Scientist: Which surface of the target does this nanobody cover? The target is an HTH arsR-type domain-containing protein from Alkaliphilus metalliredigens.

Its sequence is: MSLIVETGDFVNVEIYIEMPESYSNLTEQEKITILYMKDNDGKVTTKEVMKILDIKDRRGRKILKDMVDKRLINVRGQGRSTYYVLKH

The starting nanobody is: QVQLQESGGGLVQPGGSLRLSCAASGSISYILRMGWYRQAPGKQREQVATINYDGNTDYADSVKGRFTISRDNAKNTVYLQMNSLKPEDTAVYYCNALVLAPGGRRVDSWGQGTQVTVSS

Predicted complex (target, then binder):
Amino acid sequence: MSLIVETGDFVNVEIYIEMPESYSNLTEQEKITILYMKDNDGKVTTKEVMKILDIKDRRGRKILKDMVDKRLINVRGQGRSTYYVLKH
Amino acid sequence: QVQLQESGGGLVQPGGSLRLSCAASGSISYILRMGWYRQAPGKQREQVATINYDGNTDYADSVKGRFTISRDNAKNTVYLQMNSLKPEDTAVYYCNALVLAPGGRRVDSWGQGTQVTVSS
């Protein structure tokens, strides 16, 4: 069920938000990563991706780089403090 | 909560075949891995076969070539086709699922087990 209701200052706007149909065009690894981020305050690290997807560091970095290139997520921090956030 | 419903166990003669099924239900955002483990009396539980979200499979050496794991993504169901069964395959077979639950937690769930008996 989906319905987006615009309201002024009330907090009811998000009550009936569904995932967009474009979600189905992502790779399985991208879907899993986004689902995790949505329930992790919009954030993810490379180590978390490695754990969730059961993959090595190089593969995790590649997935996240591709997601940044697709404008799905943004990079934050530097070096060991690097993490990724859902766009918007 | 995640629930696993197993079926397909039973009694079979050596050389026979059985097909186990396991359906996952409940609060699931995504299934990361499903599989089958078994435990014979007096023995430790051992992995039999697993299938990852990407379709990669892993088998115990003792069952390679005889057992095949497969998954129906639409039904959140995994199958274990067991051929050329031997008395040594007698055990309780447990379904296992590693899921991404709502709230972002990884949850490792187990079925109640189904008895497979290969009668000599």
């Amino acid at each position: 069920m989906s319905l987006i209701v615009e309201t002024g200052d009330f907090v009811n706007v998000e009550i009936y938000i569904e995932m967009p149909e474009s979600y189905s065009n992502l790779t399985e690894q991208e879907k899993i990563t986004i689902l995790y981020m949505k329930d992790n305050d919009g954030k993810v690290t490379t180590k978390e991706v490695m754990k969730i997807l059961d993959i090595k560091d190089r593969r995790g970095r590649k997935i996240l780089k591709d997601m940044v290139d697709k404008r799905l997520i943004n990079v934050r921090g530097q070096g060991r403090s690097t993490y990724y956030v859902l766009k918007h | 909560q995640v629930q696993l419903q197993e079926s397909g166990g039973g009694l079979v003669q050596p050389g026979g075949s059985l097909r186990l099924s396991c359906a996952a239900s409940g609060s699931i955002s995504y299934i990361l891995r499903m599989g089958w483990y078994r435990q014979a009396p007096g023995k430790q539980r051992e992995q039999v076969a697993t299938i990852n979200y990407d379709g990669n499979t892993d088998y115990a050496d003792s069952v390679k070539g005889r057992f095949t794991i497969s998954r129906d993504n639409a039904k959140n169901t995994v199958y274990l086709q067991m051929n050329s069964l031997k008395p040594e395959d007698t055990a309780v077979y447990y379904c296992n699922a590693l899921v991404l639950a709502p709230g972002g937690r990884r949850v490792d769930s187990w079925g109640q087990g189904t008895q497979v008996t290969v009668s000599s």

Colleague: A mostly helical patch, where the target's I32, L35, Y36 and L53 offer hydrophobic surface and its E28, Q29 and D39 offer polar partners. All three of the nanobody's binding loops, CDR1 to CDR3, reach it. Numbering is sequential along each chain, with no antibody scheme. Every structure here is modelled, and every verdict on binding is a prediction rather than a measurement. Each variant is made from, and compared with, the best design so far, called the reference.

Scientist: Would the variant with N56D in CDR2 and G104A in CDR3 bind less well than the starting design?

Colleague: No, it is predicted to bind better. The binder's G104 only grazes the target's Y36 and D39, whereas alanine packs against both, and the pose shifts. Position 56 has no lasting contact before or after. The added methyl group is a plausible cause, but the edits come together, so neither can take the credit. Both enter the reference.

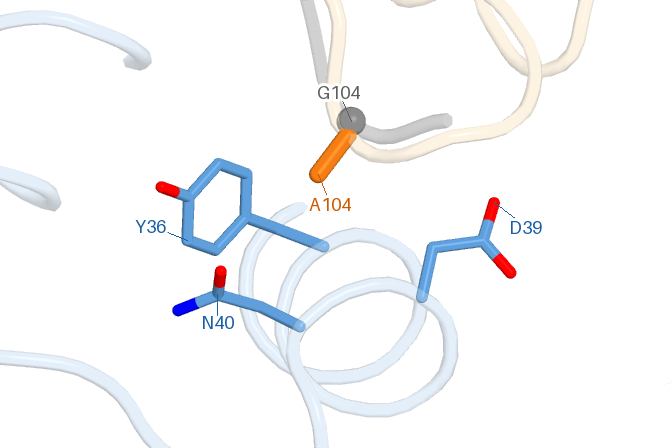
G104A beside target Y36, D39 and N40, with the old side chain gray, the new one orange and target residues blue. These views use one predicted model apiece and draw its polar contacts as dashes; the text goes by what most predictions agree on, which may be fewer bonds.

Scientist: Do S29F in CDR1 and P102Q in CDR3 leave binding intact?

Colleague: No, they badly impair predicted binding. In the reference, S29 brushes the target's V11 and L35, and P102 brushes its D39. The variant has no reliable placement. Added bulk or the loss of proline's rigidity could be responsible.

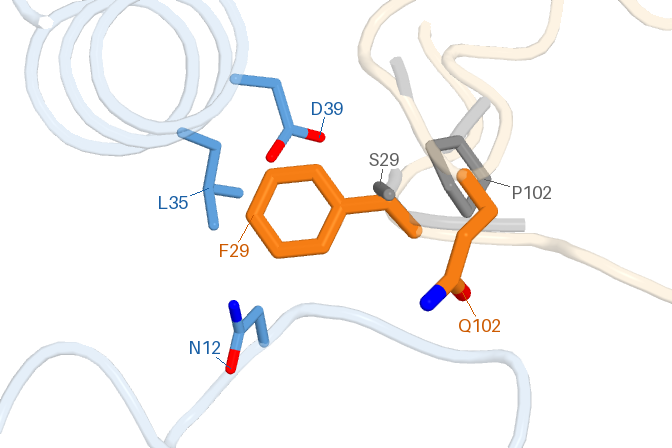
S29F and P102Q with target N12, L35 and D39.

Scientist: Does Y30W in CDR1 give the target a stronger partner than the reference?

Colleague: No, a far weaker one is predicted. The tyrosine lies against the target's V11, I32 and L35 and hydrogen bonds to its E28. With tryptophan, no dependable pose emerges. The larger ring may be unable to combine that packing with that bond.

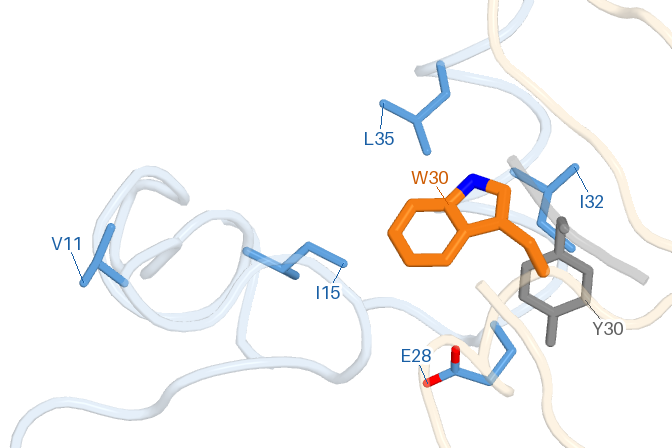
Y30W with target V11, E28, I32 and L35.

Scientist: Does G26R in CDR1 improve recognition of the target?

Colleague: No, predicted recognition worsens greatly. The glycine has no stable contact with the target and the variant cannot be placed with confidence, so contacts don't explain this. Glycine allows backbone shapes that other residues resist, and the loop may need one.

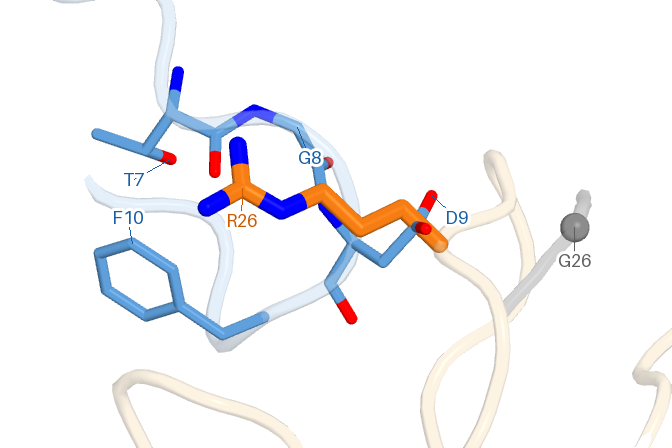
G26R with target T7, G8, D9 and F10.

Scientist: Does L32F in CDR1 make the nanobody a weaker binder?

Colleague: Yes, much weaker in the prediction. The binder's leucine rests on the target's I32, while the phenylalanine variant finds no convincing pose. Both side chains are hydrophobic, which suggests that size and shape matter here too.

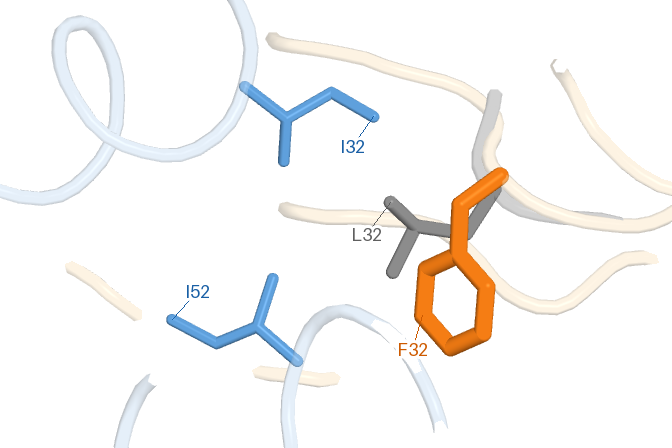
L32F with target I32 and I52.

Scientist: Is the effect of S29W in CDR1 on affinity positive, negative or null?

Colleague: Strongly negative, as computed. Serine's faint contact with the target's V11 and L35 gives way to an uncertain pose. This edit stands alone, so it is clearer evidence that a large aromatic ring suits this position poorly.

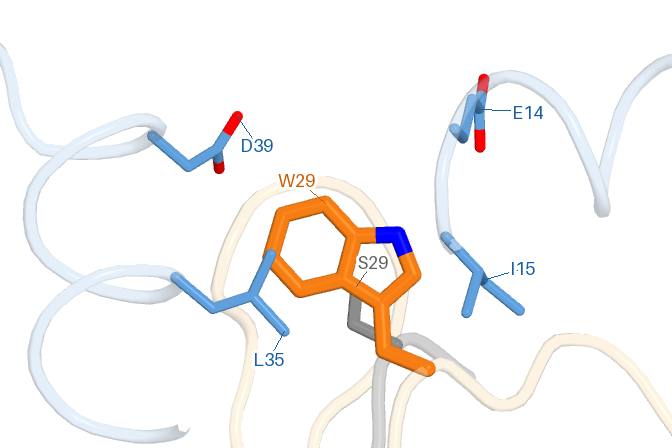
S29W with target E14, I15, L35 and D39.

Scientist: Would the variant with L32K and R33S, both in CDR1, bind less well than the reference?

Colleague: Yes, far less well by prediction. Beforehand, the binder's L32 packs against the target's I32, and its R33 just reaches the target's D54. Afterward no placement is trustworthy. Putting a charge on a hydrophobic contact could hurt, as could removing a positive charge near an aspartate.

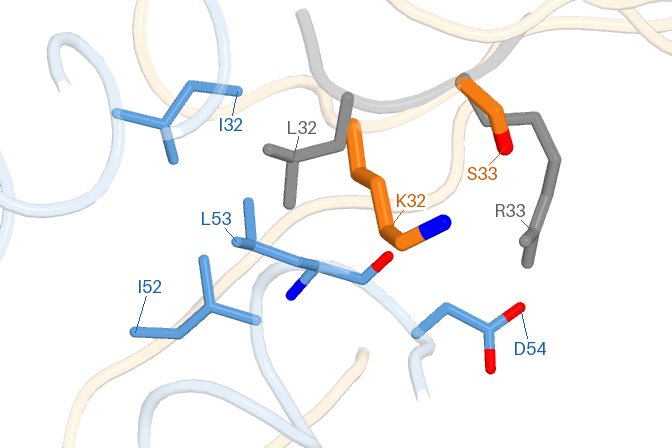
L32K and R33S with target I32, I52, L53 and D54.

Scientist: Do I28V in CDR1 and Y53L in CDR2 leave binding intact?

Colleague: No, modelled binding suffers severely. The binder's I28 has no persistent contact, but its Y53 packs against the target's Q29, I32 and L53, and hydrogen bonds to that glutamine and to the backbone of that leucine. The variant has no clear pose. Losing the tyrosine looks the likelier cause, though this pair cannot establish it.

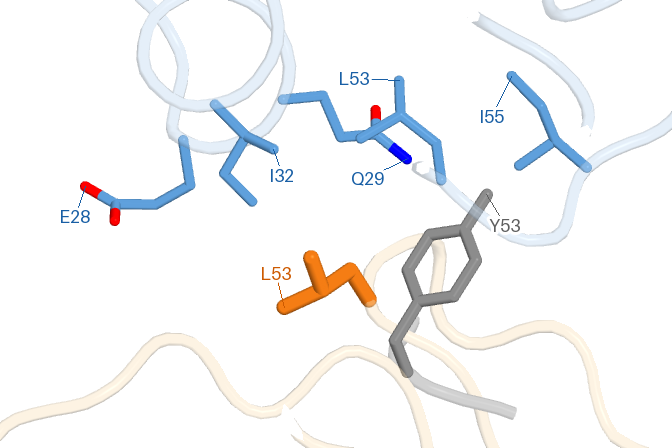
Y53L with target E28, Q29, I32, L53 and I55.

Scientist: Does Y53L alone give the target a stronger partner?

Colleague: No, the predicted partner is far weaker, again without a reliable pose, so this edit is harmful even without I28V. Leucine remains hydrophobic but lacks the flat ring and hydroxyl that seem to suit the partly polar surface around the target's Q29.

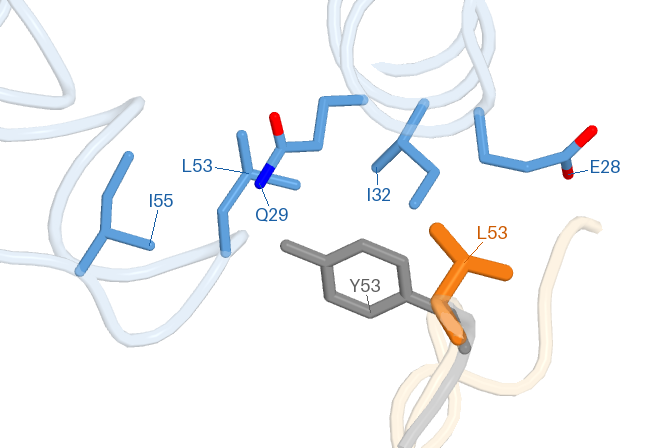
Y53L alone, with target Q29, I32 and L53.

Scientist: Do S29I in CDR1 and L100F in CDR3 confer better recognition?

Colleague: No, predicted recognition worsens. In the reference, L100 sits against the target's L35 and Y36, while S29 skims its V11 and L35. The variant's position is too uncertain to assign contacts. Both edits add hydrophobic bulk, and either might crowd the interface.

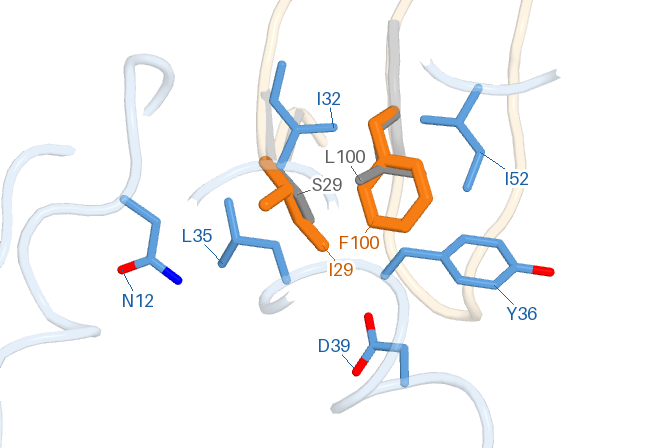
L100F and S29I with target I32, L35, Y36 and D39.

Scientist: Does Y53R in CDR2 make this a weaker binder?

Colleague: Yes, it is predicted to be weaker. The nanobody adopts a different pose, in which arginine makes no steady contact, so the tyrosine's hold on the target's Q29, I32 and L53 is gone. Arginine can donate hydrogen bonds, but its flexible, charged side chain apparently cannot stand in for the ring.

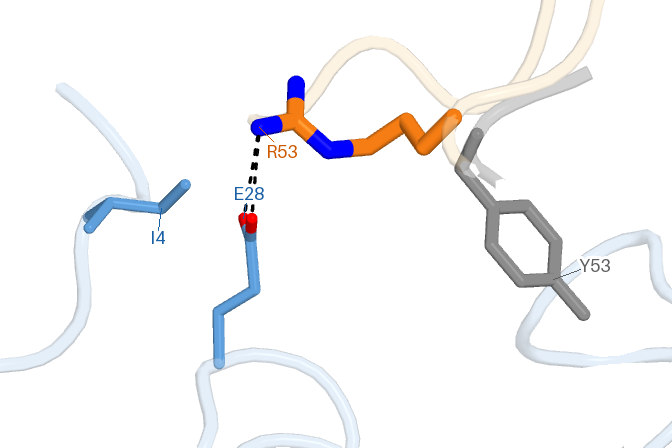
Y53R with target I4 and E28.

Scientist: Is the effect of G103Y in CDR3 on affinity positive, negative or null?

Colleague: Negative, and the predicted loss is large. The glycine hydrogen bonds through its backbone to the target's D39, and the variant has no credible pose. That bond needs no side chain, and a bulky one may clash or bend the loop away.

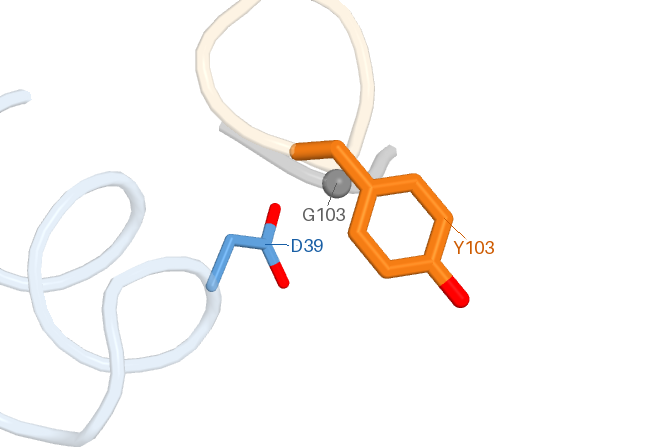
G103Y with target D39.

Scientist: Would the Y30F variant, edited in CDR1, bind less well than the reference?

Colleague: Yes, it is expected to bind far less well, and its placement becomes doubtful. Phenylalanine keeps a ring that could cover the target's V11, I32 and L35, but lacks the hydroxyl. That small difference suggests that the hydrogen bond to the target's E28 matters considerably.

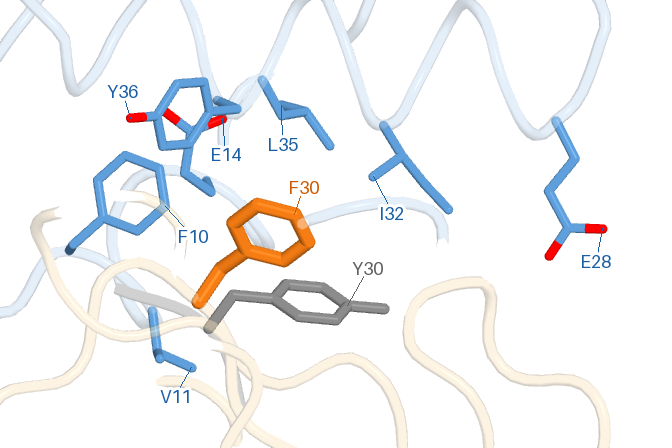
Y30F with target V11, E28, I32 and L35.

Scientist: Does Y53A in CDR2 leave binding intact?

Colleague: No, it impairs predicted binding. Alanine removes the ring and hydroxyl that engage the target's Q29, I32 and L53, and no firm pose remains. The loss is smaller than with leucine, a difference the contacts don't explain.

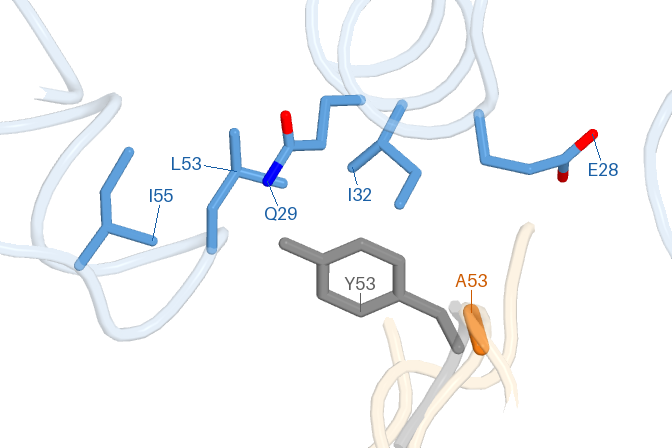
Y53A with target Q29, I32 and L53.

Scientist: Does L98I in CDR3 give the target a stronger partner?

Colleague: Yes, a stronger one is predicted, and L98I joins the reference. Neither side chain keeps contact with the target, so there is no direct explanation at the interface. The pose does shift, and isoleucine, which branches closer to the backbone, may alter how the loop is held.

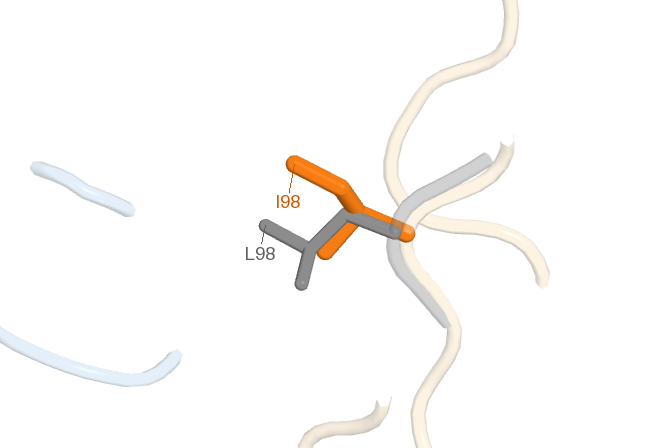
L98I, with no target residue near enough to be drawn.

Scientist: Does A104H in CDR3 improve recognition?

Colleague: No, computed recognition falls sharply. Alanine fits against the target's Y36 and D39, whereas the histidine variant cannot be positioned reliably. A space that accepts a methyl group may be too tight for a polar ring.

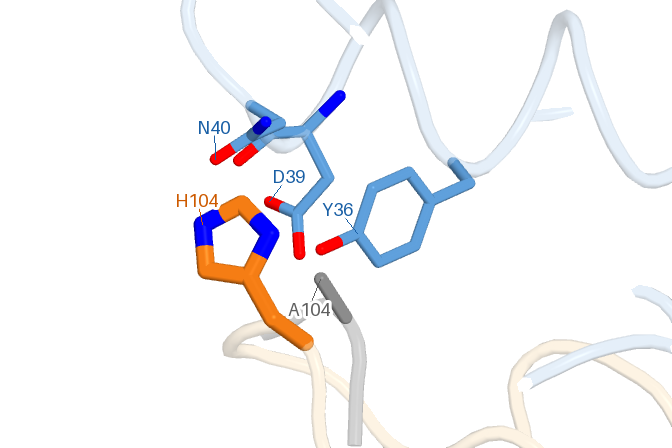
A104H with target Y36, D39 and N40.

Scientist: Does S29R in CDR1 make the nanobody a weaker binder?

Colleague: No, a stronger one, according to the prediction. In the current reference, serine only grazes the target's L35 and D39, while arginine forms a salt bridge with that aspartate. Since tryptophan fares badly here, the gain probably reflects positive charge and flexible reach more than size. S29R is carried forward.

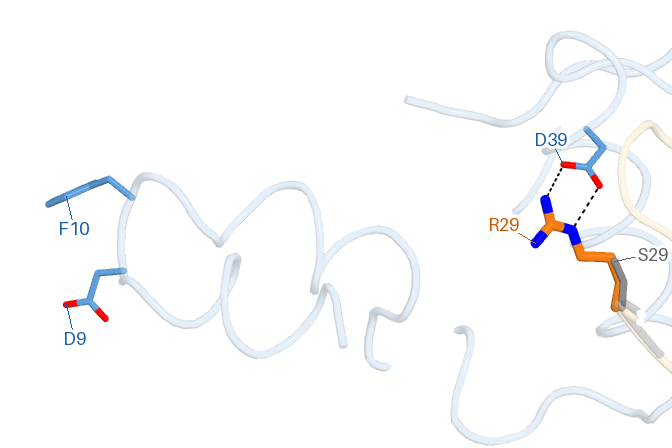
S29R with target D9, F10 and D39.

Scientist: Is the combined effect of L100Y and A104H, both in CDR3, positive, negative or null?

Colleague: Very negative for predicted affinity. The reference packs L100 against the target's L35 and Y36, and A104 against its Y36, D39 and N40. The variant yields no dependable pose. A104H is damaging by itself, so this says little about L100Y.

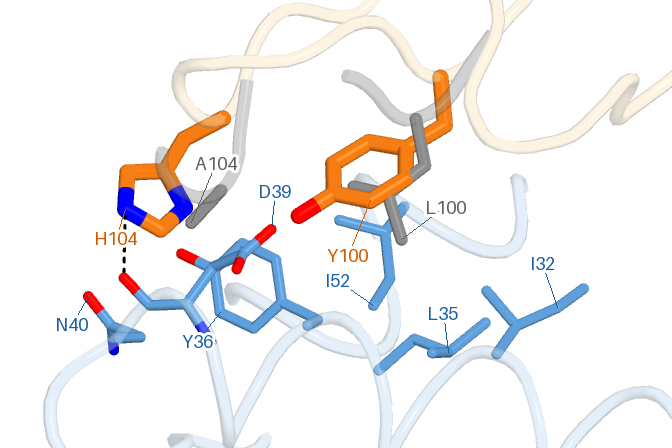
A104H and L100Y with target L35, Y36, D39 and N40.

Scientist: Would the Y53T variant, edited in CDR2, bind less well than the reference?

Colleague: Yes, far less well in the model. Threonine still packs against the target's I32 but loses the packing and hydrogen bonds with its Q29 and L53. Elsewhere, the binder's A104 loses contact with the target's N40. Threonine has a hydroxyl, but presumably holds it too close to the backbone to reach tyrosine's partners.

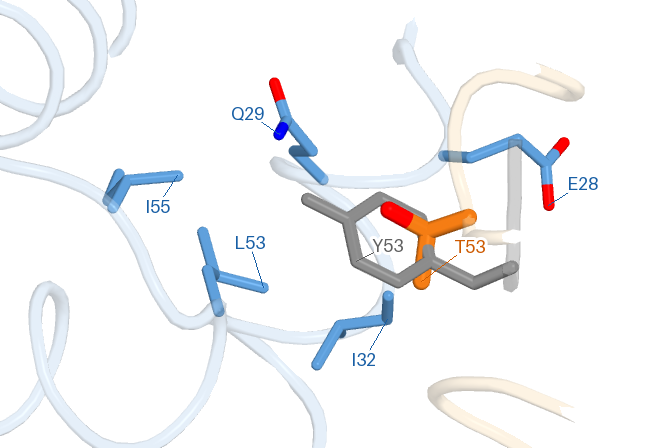
Y53T with target Q29, I32 and L53.

Scientist: Which design is best overall?

Colleague: The one carrying S29R, N56D, L98I and G104A. It is predicted to bind far better than the start, with moderate confidence in the modelled interface.

Its sequence is: QVQLQESGGGLVQPGGSLRLSCAASGSIRYILRMGWYRQAPGKQREQVATINYDGDTDYADSVKGRFTISRDNAKNTVYLQMNSLKPEDTAVYYCNAIVLAPGARRVDSWGQGTQVTVSS

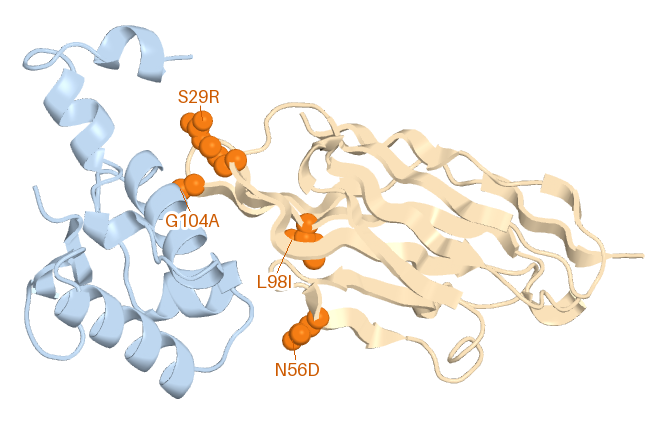
The final complex, with the target pale blue, the binder pale orange and side chains that differ from the start as orange spheres.

Scientist: So what does this target want from a binder?

Colleague: The predictions favor hydrophobic packing combined with well-placed polar bonds. Tyrosines at binder positions 30 and 53 supply both. Y30 covers the target's I32 and L35 and bonds to its E28, while Y53 packs against the target's Q29, I32 and L53 and bonds to its Q29 and L53 backbone. Leucines extend the packing, with binder L32 on target I32 and I52, and binder L100 on target L35 and Y36.

Around that patch, they favor arginine facing acidic residues. Binder R29 forms a salt bridge with target D39, and binder R33 does so with target D54 in the final model, although its contribution is never isolated. In CDR3, small residues sit well, with G103 bonding through its backbone to the target's D39 and A104 fitting against the target's Y36, D39 and N40. The binder's R106, never edited, lies along target K51 and I52 and bonds to the lysine's backbone.

The predictions argue against replacing either tyrosine, even with another aromatic residue, and against putting bulky rings at binder positions 29, 32, 103 or 104. They also favor glycine at 26 and isoleucine at 98, which make no steady contact with the target but may shape the loops that do.